# A nanobody against ClgR: review of the interface

The target was the transcriptional regulator ClgR, possibly a single domain of it, and the binder was a nanobody (VHH).

Target sequence: MILVRQEIGDVLRDLRLQKGKTLRQVAGRASVALGYLSEVERGQKEASSEILAAVADALDVPISSIMREVGDRISVLEGLQTFPDVVPDDLASLGGDYAQPELSLR

Starting nanobody: QLQLVESGGGLVQAGGSMRLSCAASGSISDYVMGWHRQAPGKQRELVAAIEDEITKYDDSVKGRFTISRDNTKNTVYLQMNSLKVEDTAVYYCARNKGGTSSSFAYWGQGTQVTVSS

Predicted starting complex, target first:
């Protein structure tokens, strides 16, 4: 149901159009084929780490911003699916390995 | 110098519809065209953008607004349906600047859209 490559493609397309850049301009600056970038934006191809880095550079955005936005969109989709929560694993918490069925977003 | 002239704005009741037009003095066919809006005291924000058949909409207008263009008339349109008071703003047509370092660089003077409750 949730396709990570589709969410990545949607974010790249949205950022590109937000900045007023043509597909041709981004593909050229990233040194990727126009048709390949088009397929990545449509979620028909998985972009490698190298391609994501090149496209992020061509868009003048940090790759971390792209991945954060992708994560935010996926998080919304997961909230619509009502997954059980998992206890966070951080330095202050060694609590049990149990899920809490909550829908809160922080 | 490229000129963009918006038209079609005015007063409309909430729930109503309105169509904005943007006439360009030059070609738009190889460019990204966009509609932005600016409400009083807020920053200008992208409402919709189009390149060829590829579109992007702000989440607040998805399903209600439609961007389109007629390259033979060098004109871009924004069809606005189910208008809300929150849509009240000055709407600007924009085109990117060609070349390798393009962003929205050409702007019209804007057209006022006022949605009354």

All structures and outcomes here were computed, and none was checked by experiment. Residues are numbered sequentially along each chain, not by an antibody scheme.

The starting design sat across a ClgR helix and the G20 to T22 loop that follows it. On the helix, nanobody I54 lay against target R13, A49 against target L17, K56 along target D14, L17 and Q18, and framework L46 against target Q18. Nanobody E51 formed a salt bridge with target R16. V32 of CDR1 covered the loop, while in CDR3, N96 hydrogen-bonded to the backbone of target G20, the G99 backbone bonded to target Q25, and F104 rested on target K19 and G20.

## CDR2 on the helix and CDR3 beside the loop

The first candidate, I54V, removed one carbon from the CDR2 side chain that lay against target R13. Predicted affinity was far lower than for the starting design. The model could not place the variant with confidence, so lost packing against the arginine was only a possible explanation.

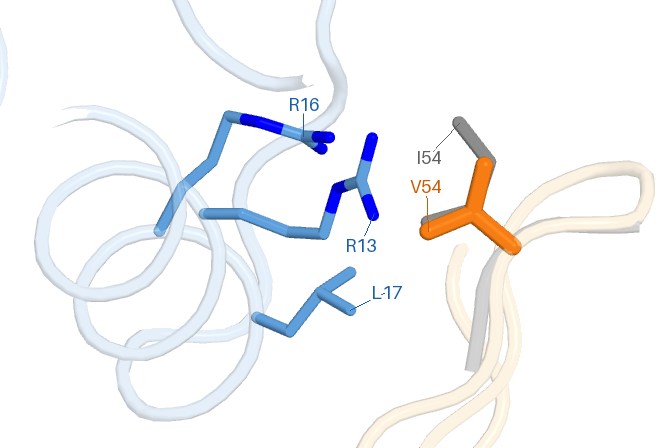
I54V laid onto the earlier pose near target R13, R16 and L17, with the old side chain gray, the new one orange and target residues blue. Here and below, any dashes link polar atoms that lie close in one sampled model; some don't hold up in repeat predictions, and the text doesn't count them.

S102T added a methyl group to a CDR3 serine that only grazed target G20, K21 and Q25. By the model, this candidate was much less likely to bind than the start. No reliable pose emerged, although a branch so near the backbone may have disturbed the shape of CDR3.

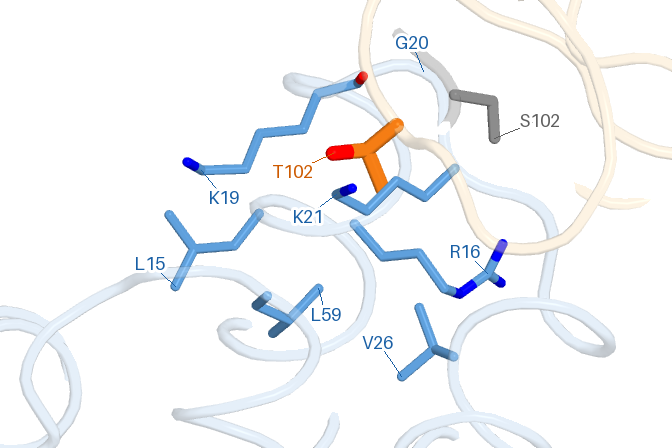
S102T laid onto the earlier pose beside target K19, G20 and K21.

S102P put proline at the same lightly engaged position. The mutation was predicted to be strongly deleterious, and the starting design remained the running best. The binding geometry was uncertain. Proline restricts the backbone and removes both the amide hydrogen and the serine hydroxyl, any of which could have mattered.

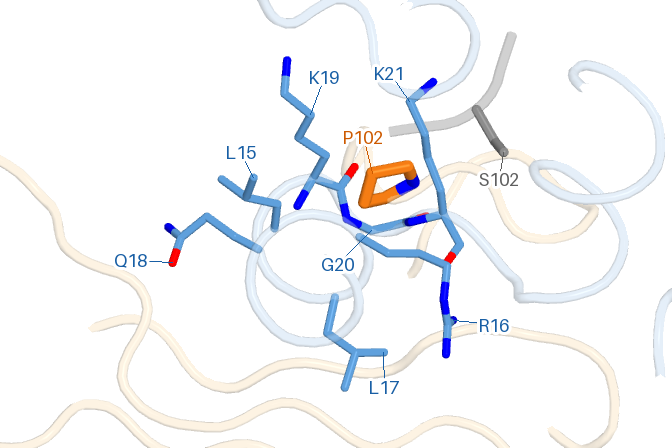
S102P superimposed on the earlier pose, with target residues L15 through K21.

I54V/K56Y changed both the isoleucine against target R13 and the lysine lying along target D14, L17 and Q18. The modelled interaction got stronger, and this candidate became the running best. V54 still met target R13, while Y56 kept the lysine's partners and added a hydrogen bond to target Q18. Elsewhere, nanobody F104 lost touch with target K19. Since I54V alone had fared badly, the gain pointed to K56Y, whose ring probably offered the helix a broader, firmer surface than a flexible lysine did.

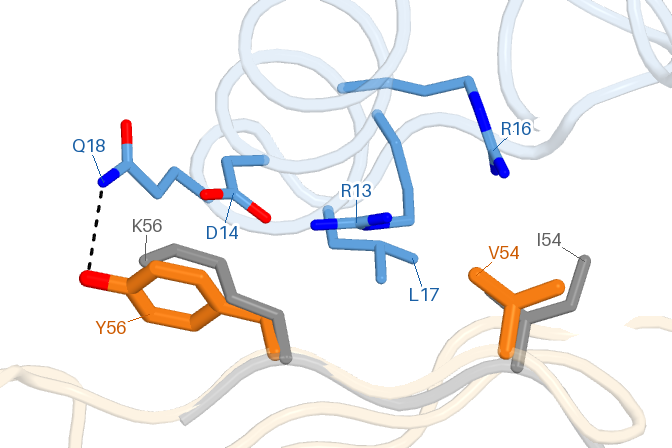
I54V/K56Y with target R13, D14, R16, L17 and Q18.

In that background, S102 rested against target K21, and S102R replaced it with a long, positively charged side chain. The candidate was far inferior to the running best by the score. It had no dependable pose, leaving crowding and repulsion from the target lysine as conjectures.

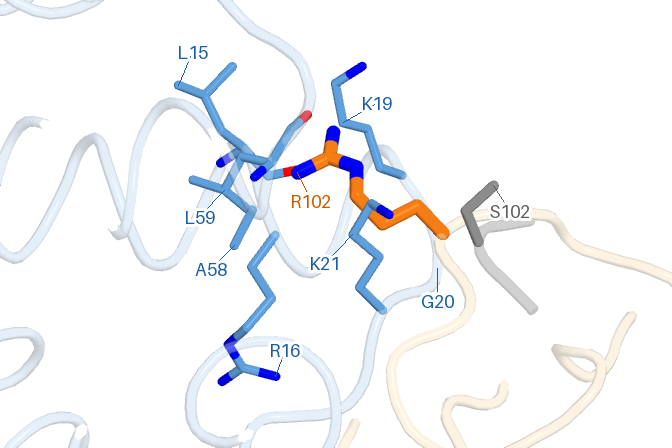
S102R laid onto the earlier pose near target K19, G20, K21, A58 and L59.

V54A cut the side chain against target R13 down to a methyl group. Predicted affinity was higher, and A54 was carried forward with Y56. The alanine still touched target R13, and the backbone of neighboring nanobody T55 gained a hydrogen bond to that arginine. The smaller residue may have let the arginine approach the CDR2 backbone. Size alone was not the explanation, however, since shortening isoleucine to valine had hurt when K56 was present.

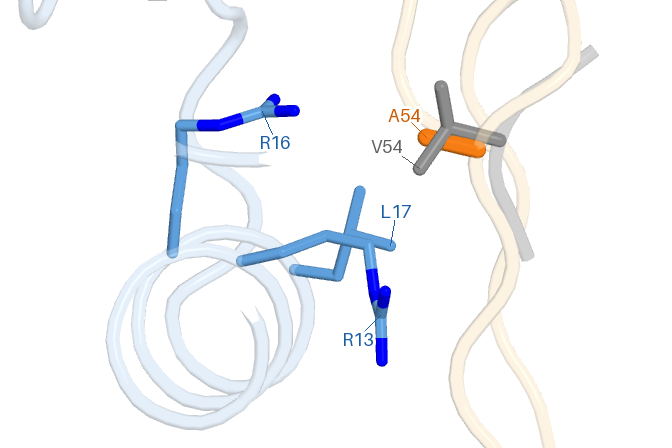
V54A beside target R13, R16 and L17.

## The central loop and its flanking helix

V32I/S102D enlarged the CDR1 valine covering target L17, G20, K21 and T22, and put an acid in place of the serine against target K21. The modelled interaction got weaker, and neither mutation was kept. I32 retained the valine's contacts. D102 formed a salt bridge with target K21 but also came close to the negative charge of target D60. Repulsion may have outweighed the new pairing, though the effects of the two mutations could not be separated.

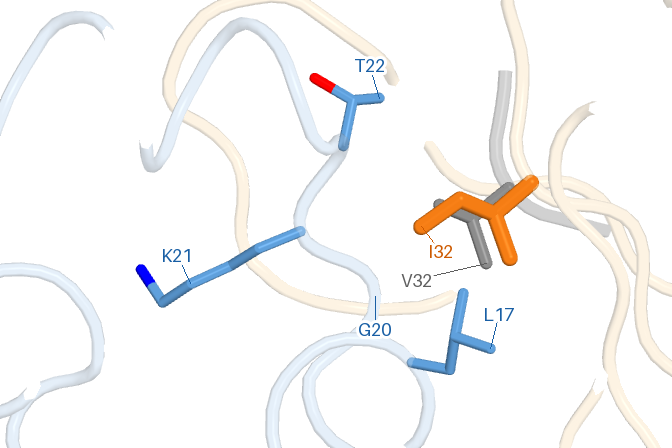
The V32I mutation with target L17, G20, K21 and T22.

E51L placed a hydrophobic residue where the CDR2 glutamate had paired with target R16, touched target T22 and hydrogen-bonded to the backbone of target L23. Predicted affinity fell sharply. The model settled on no trustworthy pose, but leucine can make neither polar interaction, which suggested that the carboxylate helped anchor the nanobody.

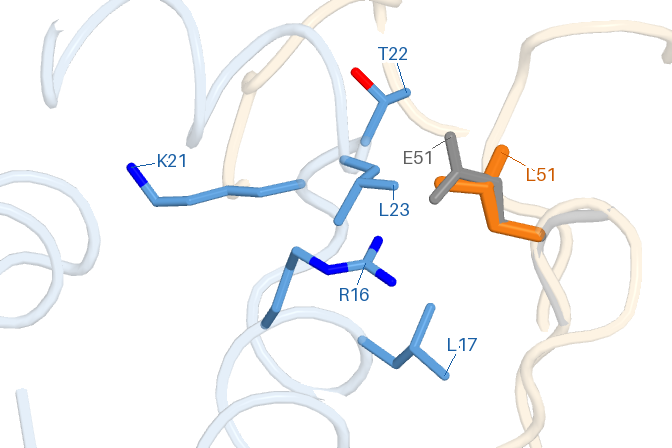
E51L superimposed on the earlier pose near target R16, T22 and L23.

Y56K restored lysine in place of the tyrosine that covered target D14, L17 and Q18 and bonded to the last of these. The reversion was much less likely to bind, by the model, than the running best. Although it could not be positioned reliably, the result supported the earlier inference that the ring, its hydroxyl or both helped hold the helix.

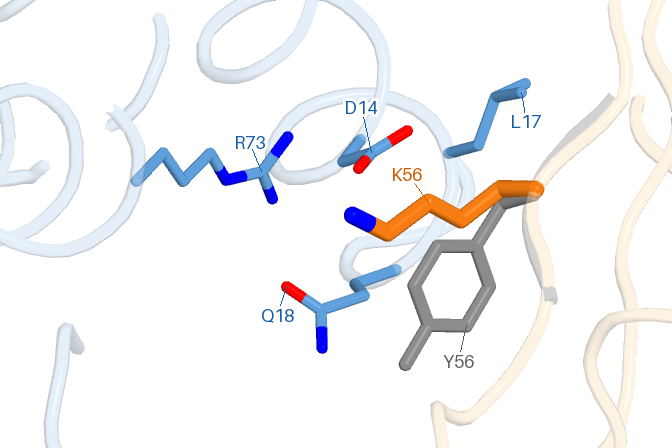
Y56K laid onto the earlier pose with target D14, L17, Q18 and R73.

D30Y/Y31S altered adjacent CDR1 residues that each only brushed target T22. Together the mutations were predicted to be highly deleterious. No convincing pose resulted, and such marginal contacts did not explain the loss. Either original residue might have supported the conformation of CDR1.

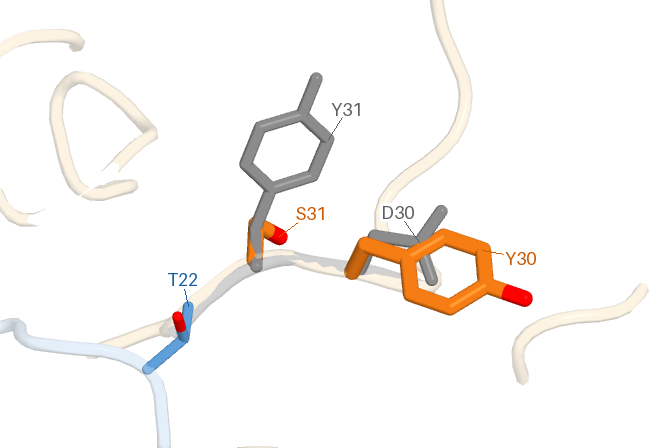
D30Y/Y31S superimposed on the earlier pose beside target T22.

A54H introduced an imidazole ring where alanine met target R13. By the score it was far inferior, so alanine stayed. H54 contacted target R13 and also reached target R42, but the wider reach brought no benefit. A bulky polar ring may have fitted poorly between those arginines.

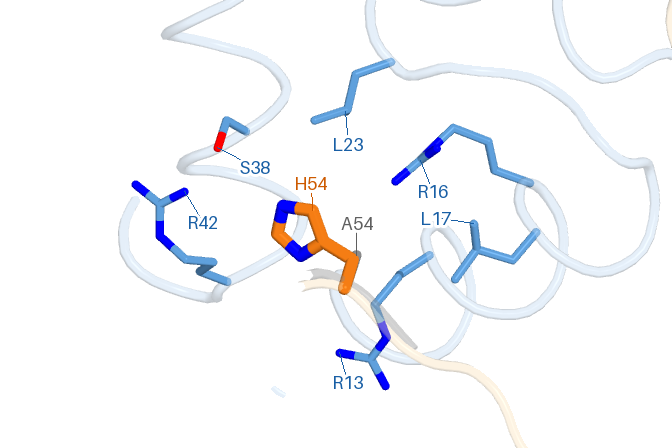
A54H among target R13, R16, L17, L23, S38 and R42.

## CDR3 and the surface around target K21 and Q25

S101R changed a CDR3 serine whose backbone hydrogen-bonded to target Q25 in the running best. The modelled interaction became much weaker. The variant's placement was unresolved, but an added positive charge could have been unwelcome near target K21 and R29.

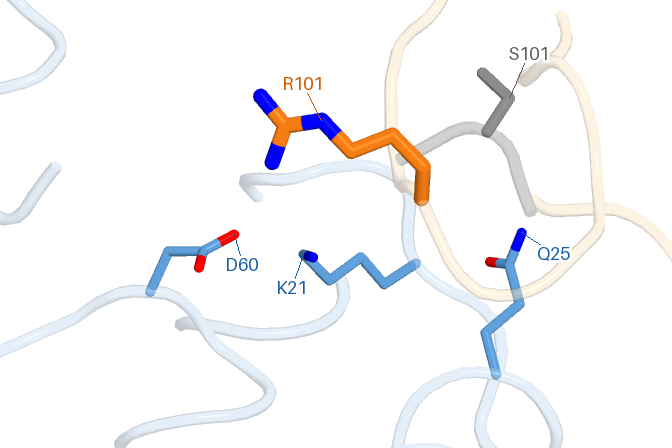
S101R laid onto the earlier pose near target K21, Q25 and D60.

S102Y/F104L put an aromatic ring in place of the serine against target K21 and removed the ring resting on target G20. Predicted affinity was far lower. With no reliable structure and no test of F104L alone, the loss could not be assigned to either mutation, though it resembled earlier results at position 102.

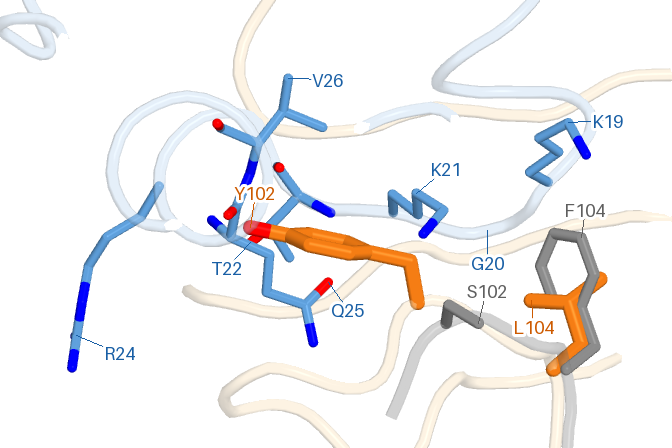
S102Y/F104L superimposed on the earlier pose near target K19, G20, K21, T22 and Q25.

S102W placed tryptophan at the serine's contact with target K21 while leaving nanobody F104 intact. This candidate was far less likely to bind, by the model, and yielded no credible pose. Because threonine, proline, arginine and tryptophan had each been costly alone, the likeliest reading was that CDR3 needed serine's small size or backbone freedom here.

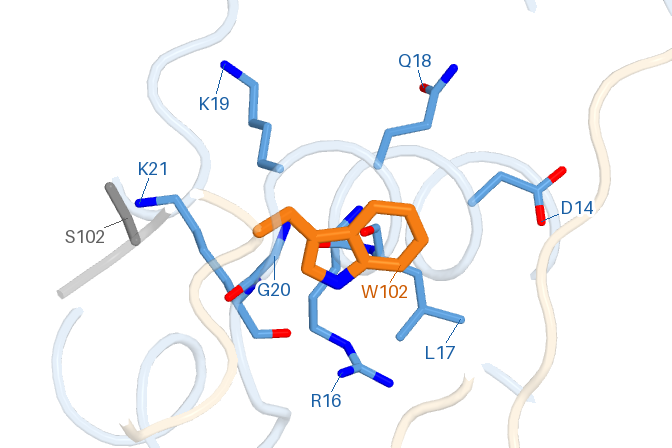
S102W laid onto the earlier pose with target D14 and R16 through K21.

S101Y substituted tyrosine for the serine that held target Q25 through its backbone. The mutation was predicted to be beneficial and joined A54 and Y56 in the running best. Y101 lay against target K21, Q25 and R29 and hydrogen-bonded to the backbone of target A58, while nanobody N96 gained a bond to target Q25. Unlike arginine, the uncharged ring could plausibly lie along those long side chains without repulsion, with its hydroxyl securing the far end.

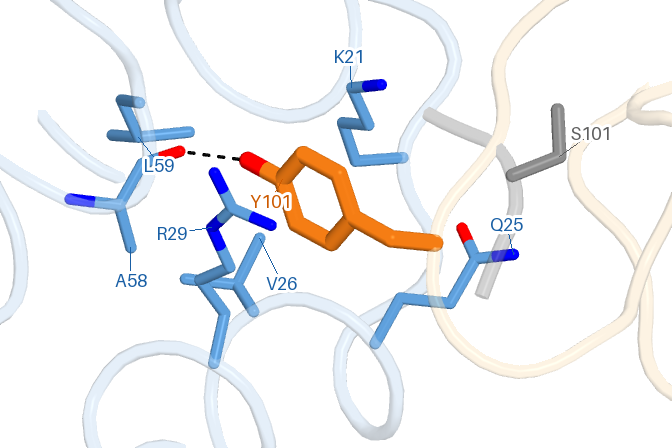
S101Y with target K21, Q25, R29 and A58, the old binder laid onto the new pose.

S103T added a methyl group to a serine that skimmed target K19, G20 and K21. The candidate was far inferior by the score and was not retained. T103 still grazed target K19 and G20 but no longer K21. So small a change in contacts did not account for the result, and an effect of branching on the shape of CDR3 remained a guess.

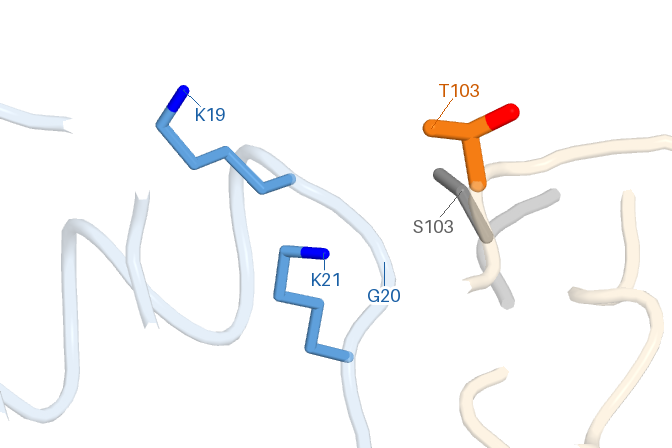
S103T beside target K19, G20 and K21.

Y101F removed only the hydroxyl from the tyrosine that lay on target K21, Q25 and R29 and bonded to the backbone of target A58. Predicted affinity was lower, and tyrosine was kept. F101 made no consistent contact with ClgR, suggesting that the hydroxyl's hydrogen bond had also held the ring in position.

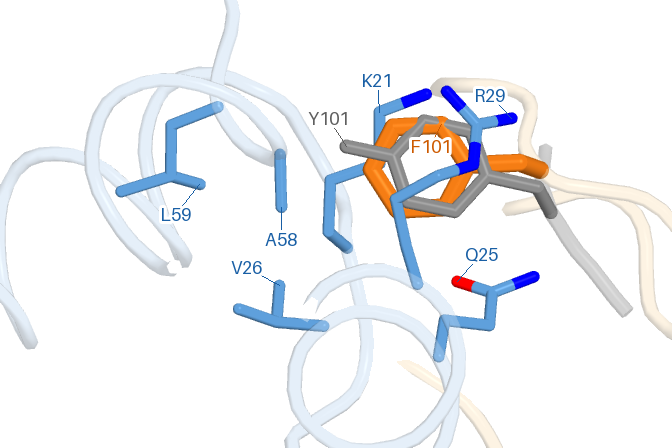
Y101F near target K21, Q25, R29 and A58.

## The whole interface

The best design overall was I54A/K56Y/S101Y. It was far superior to the start by the score, and its interface was predicted with confidence.

Final nanobody: QLQLVESGGGLVQAGGSMRLSCAASGSISDYVMGWHRQAPGKQRELVAAIEDEATYYDDSVKGRFTISRDNTKNTVYLQMNSLKVEDTAVYYCARNKGGTYSSFAYWGQGTQVTVSS

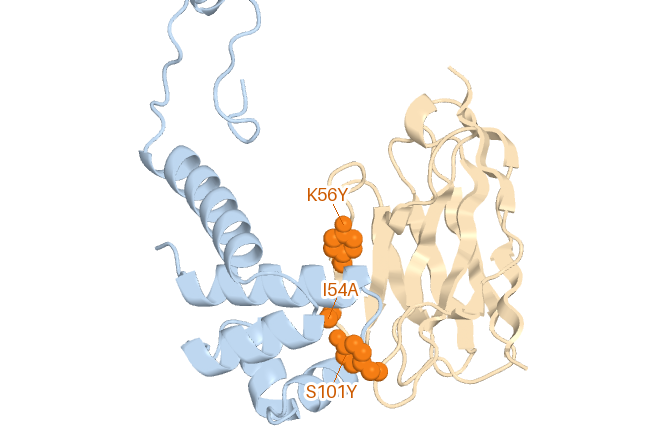
The final complex, with ClgR pale blue, the nanobody pale orange and the side chains that differ from the start as orange spheres.

Along the ClgR helix, the predictions favored tyrosine at nanobody position 56 to cover target D14, L17 and Q18, and glutamate at 51 to engage target R16 and the L23 backbone. Alongside Y56, they favored alanine at 54, with the nanobody T55 backbone bonding to target R13. Nanobody V32, N96 and F104 covered the target loop, and L46 and A49 met the helix, although none of these was varied alone. In CDR3, the model preferred tyrosine at 101, with its hydroxyl reaching target A58, and serine at 102, whose backbone bonded to target K21 in the final complex.

The predictions argued against leucine at nanobody position 51, histidine at 54, lysine at 56, and arginine or phenylalanine at 101. They also favored leaving nanobody S102, S103 and the D30/Y31 pair alone, since light contact with ClgR did not mean that a position was free to change.